# Mutating a nanobody against a Solitalea SGNH/GDSL hydrolase

The site on this SGNH/GDSL hydrolase family protein from Solitalea posed a problem of mixed chemistry. Aromatic and aliphatic side chains lay beside loops bearing acids, amides and hydroxyls, so a binder had to cover greasy surface without stranding polar groups.

Target sequence, possibly one domain of the protein: MSQQKITYLALGDSYTIGEAVEETDRYPVQLASFLNSDGLNVANPKIIATTGWTTDELMAGIEKAQLSETFDFVTLLIGVNNQYRKRSTEAYRRDFRRLLRIANKFAGGNRKRVFVLSIPDWGATPFGKENRETITAAINRFNAVNNEECTRYGVSYTDITPSSYKVLDDLTYLASDQLHYSGKMYAEWAKLALPIIKERLK

Starting nanobody (VHH): QVQLVESGGGLVQAGGSLRLSCAASRSIFSSNVLGWYRQAPGKQRELVADITIDGSTNYADSVKGRFTIARDNAKNTAYLQMNSLKPEDTAVYYCNASPRYYRDIKLWGQGTQVTVSS

Modelled complex:
Amino acid sequence: MSQQKITYLALGDSYTIGEAVEETDRYPVQLASFLNSDGLNVANPKIIATTGWTTDELMAGIEKAQLSETFDFVTLLIGVNNQYRKRSTEAYRRDFRRLLRIANKFAGGNRKRVFVLSIPDWGATPFGKENRETITAAINRFNAVNNEECTRYGVSYTDITPSSYKVLDDLTYLASDQLHYSGKMYAEWAKLALPIIKERLK
Amino acid sequence: QVQLVESGGGLVQAGGSLRLSCAASRSIFSSNVLGWYRQAPGKQRELVADITIDGSTNYADSVKGRFTIARDNAKNTAYLQMNSLKPEDTAVYYCNASPRYYRDIKLWGQGTQVTVSS
């Protein structure tokens, strides 16, 4: 009897759609591949993400997609563009709470099937390094919101932010634009998220 | 580490021409919008011209018809050809690179002085 495919929805921005990298390098695609290498049967991820999206733009993109189905699990990585545009963490918290509820609904109301990844610190990139202290402090404030809200809502939180500092010693972790990340970095993020996702899909 | 190197500035009489060059590493050049800004004494830095990866150009109104931006993909170099120079073109000219979707984030060169004498 064939196994029904596990369905996966990935929500985000440039770090999800994979600005400047091939589709196979995107972290959701690599995550699905790793799960399948471990014996699961995960379909190609459905991705709702666009370079530059803030939380409100992601919500609008989700609405525009008119999805009616639910998924076996959902990943969410958002917030760097709220930081980039200097939006307040107070406004970000309200939007992030809404996005957690949206992700939960797409996970069929199962909060254990929603997985948030933290925001990478782009202050370590060549484009960010002139303002690194300011960017790092802001990213930490946005990630504090993410962590607090995930704890409150009972949603998994994977801290990928330390991996983003590998670009300081190894530029192969960057995409060709020297701002976004390569498939090598996206593999790191997928591997960090993999154990908890495997456990929750049992 | 410096990733953009400008050259070609100098002193020129009004009506003359200069060509500025901006050499970049292959990765910076191939993946970013390249541009030229200028800053005259006491003024804000202003866009002069930029050119996208696919060759689309944009010019400030004050330089249209006189300045041309181009990319040389073989040399990883952007050029600004400046013709019919005027004293008001006197400024420090800066090359930059910016990501396609984040035009406010820029890697800057050190700048090159252009002085147009009357």

Nothing here was measured: the structures were predicted, and every judgement of binding was inferred from them. Each mutant was made from, and compared with, the best design so far, called the incumbent. Residues are numbered sequentially along each chain, not by an antibody scheme.

## Y102→S

Y102→S was predicted to render the binder less potent than the starting design. It reduced an aromatic side chain in CDR3 to a small hydroxyl-bearing one. Neither sequence could be placed reliably on the target, so no contacts explained the difference. The starting design remained the incumbent.

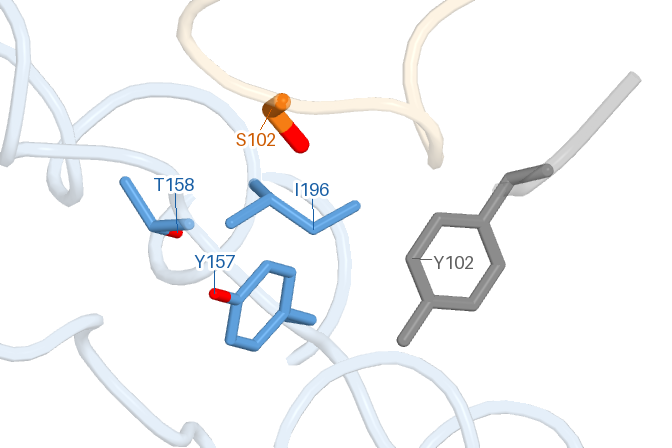
Y102→S near target Y157, T158 and I196, with the old binder laid onto the new pose, the old side chain gray, the new one orange and target residues blue. Here and below, any dashes link polar atoms that lie close in one sampled model; a bond that most other predictions lack is treated as absent in the text.

## Y101→I

Y101→I likely made the binder tighter than the incumbent, according to the prediction. A previously uncertain complex now took a defined arrangement, with I101 of CDR3 resting against T51 in a target loop. The tyrosine ring may have been too bulky there, although its own contacts were unknown. I101 was carried forward.

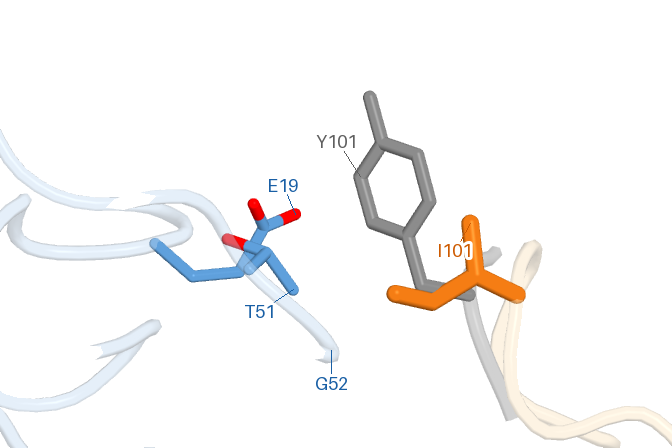
Y101→I beside target E19, T51 and G52.

## Y102→A

Predicted affinity diminished sharply with Y102→A. In the incumbent, binder Y102 hydrogen-bonded to target N81 and lay against Y84, L179 and H180. Alanine could supply neither the hydroxyl nor the broad ring face, which probably explained why the mutant had no dependable binding mode. Y102 stayed.

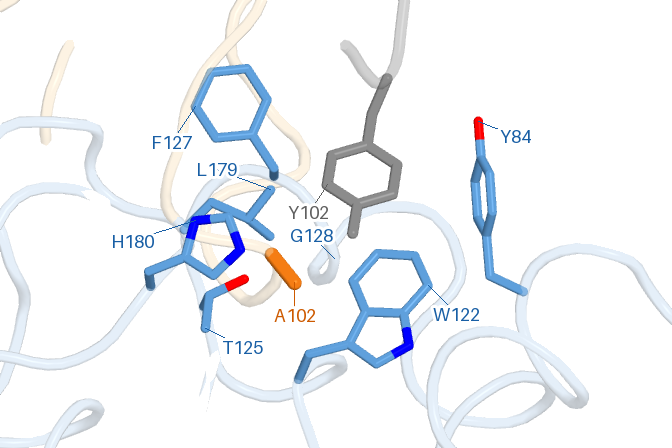
Y102→A laid onto the earlier design's pose, with target Y84, W122, T125, F127, G128, L179 and H180.

## D104→F

D104→F was expected to leave the binder far less potent than the incumbent. The CDR3 aspartate had formed a hydrogen bond with Y84 on a target helix, and with phenylalanine the complex became uncertain. Losing the acceptor, adding a bulky ring, or both could have been responsible. D104 was kept.

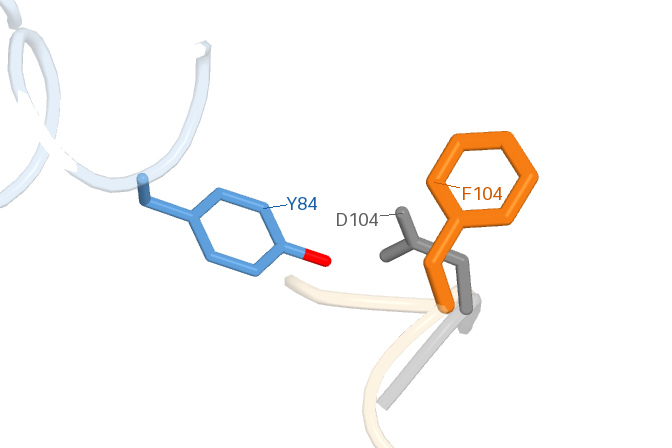
D104→F beside target Y84.

## S98→R

S98→R likely loosened predicted binding relative to the incumbent. Binder S98, in CDR3, had only grazed target F127, yet the arginine mutant could not be positioned with confidence. So little direct contact was at stake that crowding or altered loop shape seemed the likelier cause. Serine remained.

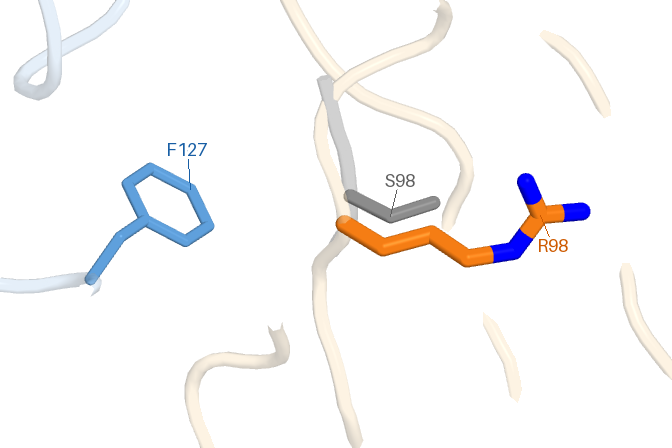
S98→R beside target F127.

## I105→L

Computed affinity improved over the incumbent with I105→L. The CDR3 isoleucine had nestled against target Y84, W122 and F127, and leucine kept all three while also reaching L179. Moving the branch one carbon farther from the backbone apparently fitted this hydrophobic patch better without adding volume. L105 joined I101 in the incumbent.

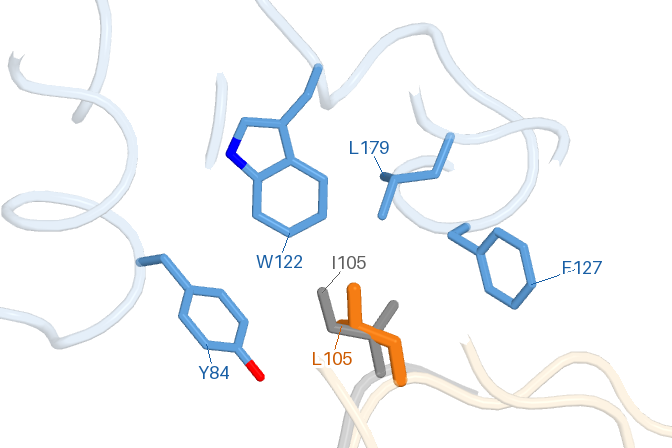
I105→L among target Y84, W122, F127 and L179.

## S98→T

S98→T was modelled as rendering the binder less potent than the incumbent. Serine again made only glancing contact with target F127, while threonine left the binding mode unresolved. Both a long cation and a single added methyl had now fared worse, suggesting that the position had little room or needed serine's backbone freedom. S98 stayed.

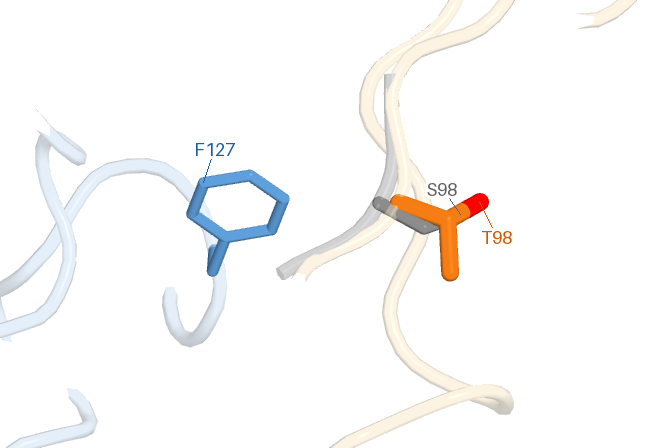
S98→T beside target F127.

## I101→S

I101→S likely made the binder neither tighter nor looser, by prediction. Isoleucine's packing on target T51 gave way to light touches on E19 and T51, and binder L107 lost contact with target P126. Serine's adequacy suggested that the earlier gain at this position owed more to removing tyrosine than to hydrophobic packing. The incumbent kept I101.

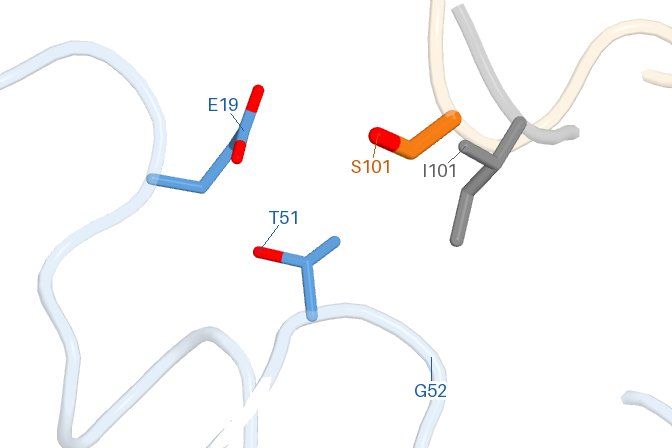
I101→S beside target E19, T51 and G52.

## Y102→A with L105 present

Predicted affinity fell far below the incumbent's when Y102→A was repeated in this background. Binder Y102 had still been bonded to target N81 and packed against Y84, L179 and H180, and its removal again left no credible complex. The leucine nearby evidently could not compensate, and tyrosine was retained.

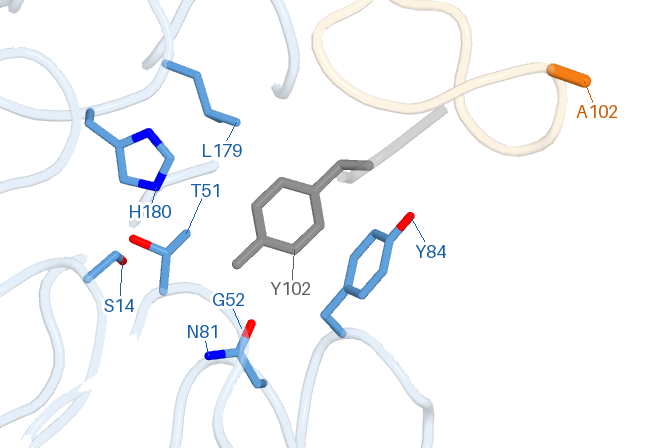
Y102→A laid onto the earlier design's pose, with target S14, T51, G52, N81, Y84, L179 and H180.

## L107→I

L107→I was expected to leave the binder about as potent as the incumbent. At this position, at the end of CDR3, both isomers lay against P126 and F127 of a target helix. That nonpolar surface seemed indifferent to where the side chain branched, unlike the patch around binder position 105. L107 remained.

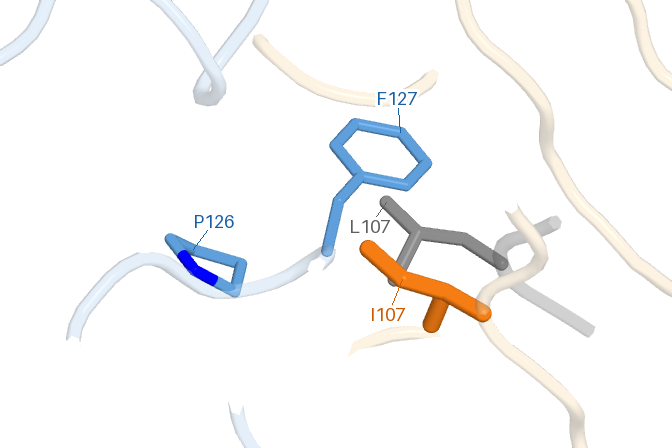
L107→I against target P126 and F127.

## N32→F

N32→F likely made predicted binding neither tighter nor looser. In CDR1, asparagine had only brushed target F127 and D177, whereas phenylalanine packed against both and against Q178. Meanwhile, binder S27 lost its contact with target S176. That loss, or the cost of setting a ring against an acid, may have offset the extra packing. The mutation was not adopted.

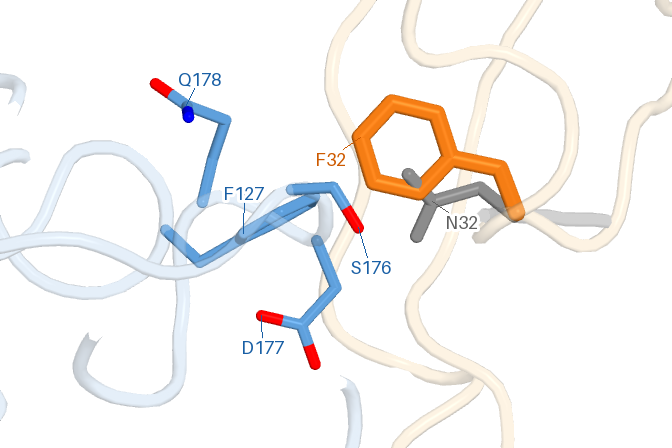
N32→F near target F127, S176, D177 and Q178.

## L105→F

Computed affinity dropped steeply with L105→F. Binder L105 had fitted among target Y84, W122, F127 and L179, but the phenylalanine mutant had no trustworthy placement. Aromatic neighbours might seem to invite another ring, yet the three residues tried here pointed to a space better shaped for an aliphatic chain. L105 stayed.

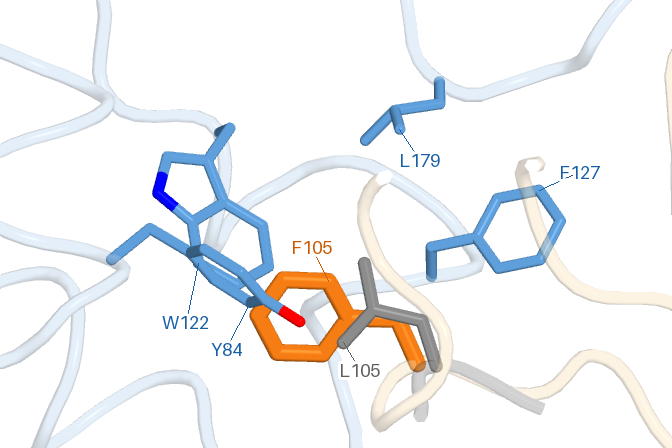
L105→F among target Y84, W122, F127 and L179.

## Y102→V

Y102→V was predicted to render the binder much less potent than the incumbent. Valine could not reproduce tyrosine's hydrogen bond to target N81 and was probably too short to span Y84, L179 and H180. The complex again became uncertain. Serine, alanine and valine all lacked tyrosine's ring and reach, so they could not separate packing from hydrogen bonding. Y102 was kept.

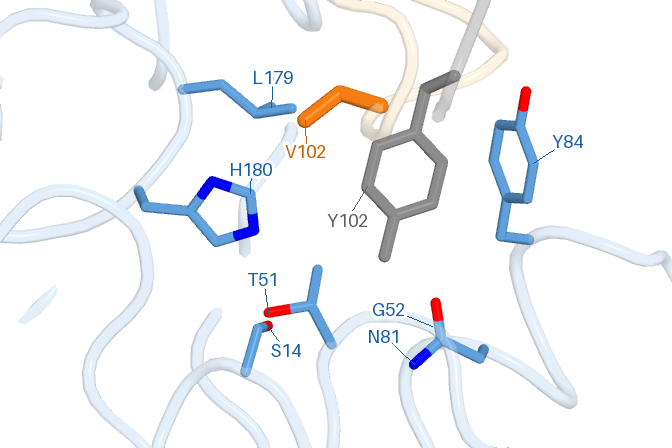
Y102→V laid onto the earlier design's pose, with target S14, T51, G52, N81, Y84, L179 and H180.

## A97→F

A97→F likely made the binder far tighter than the incumbent in the prediction. At the start of CDR3, alanine had scarcely reached target F127, while phenylalanine packed on both F127 and Q178, plausibly filling a gap. CDR1 contacts changed too: binder R26 met target L171 and binder N32 settled against target D177, though binder S27 left target S176. F97 was carried forward.

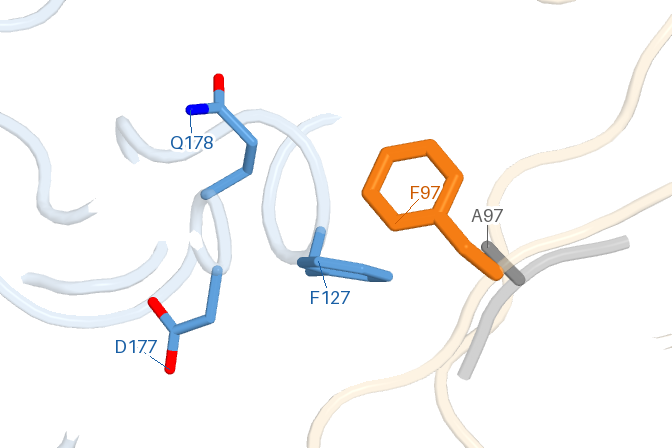
A97→F near target F127, D177 and Q178.

## N32→T

Predicted affinity improved over the incumbent with N32→T. With F97 present, binder N32 had packed on target D177 and hydrogen-bonded to its backbone. Threonine kept the packing but not the bond, and binder I28 lost contact with target Q178. These contacts did not explain the gain, though a more compact side chain may have suited the local shape. T32 was adopted.

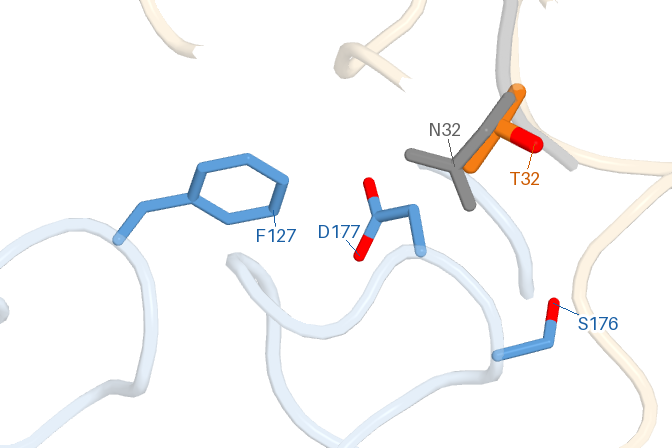
N32→T near target F127, S176 and D177.

## The resulting design

The overall best design carried N32→T/A97→F/Y101→I/I105→L. It was predicted to bind far better than the starting nanobody, and its interface was modelled with confidence.

Final sequence: QVQLVESGGGLVQAGGSLRLSCAASRSIFSSTVLGWYRQAPGKQRELVADITIDGSTNYADSVKGRFTIARDNAKNTAYLQMNSLKPEDTAVYYCNFSPRIYRDLKLWGQGTQVTVSS

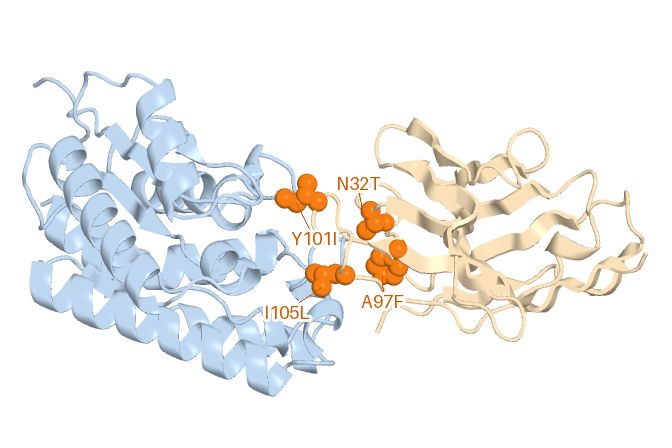
The whole final complex, with the target pale blue, the binder pale orange and side chains that differ from the start as orange spheres.

## What the target asked of a binder

The predictions favored an interface carried mainly by CDR3, with binder F97, P99, L105 and L107 gathered around target F127. They favored an aromatic ring at position 97, reaching target Q178, and leucine at 105, which finally lay against target Y84, F127 and L179. They also favored keeping two residues that made polar contacts: Y102, whose ring packed on the target while it hydrogen-bonded to N81, and D104, bonded to target Y84.

Other binder positions appeared more forgiving. Isoleucine and serine were comparable at 101, as were leucine and isoleucine at 107. In CDR1, threonine was preferred to asparagine at 32 once F97 was present. The final model also showed a salt bridge from binder R100 to target E19 and a hydrogen bond from binder S31 to target S176, but neither position was mutated.

The predictions disfavored small replacements for Y102, tyrosine at 101, arginine or threonine in place of S98, and phenylalanine at 104 or 105. Added aromatic bulk was favored only at 97, where a small side chain had apparently left room beside a target ring.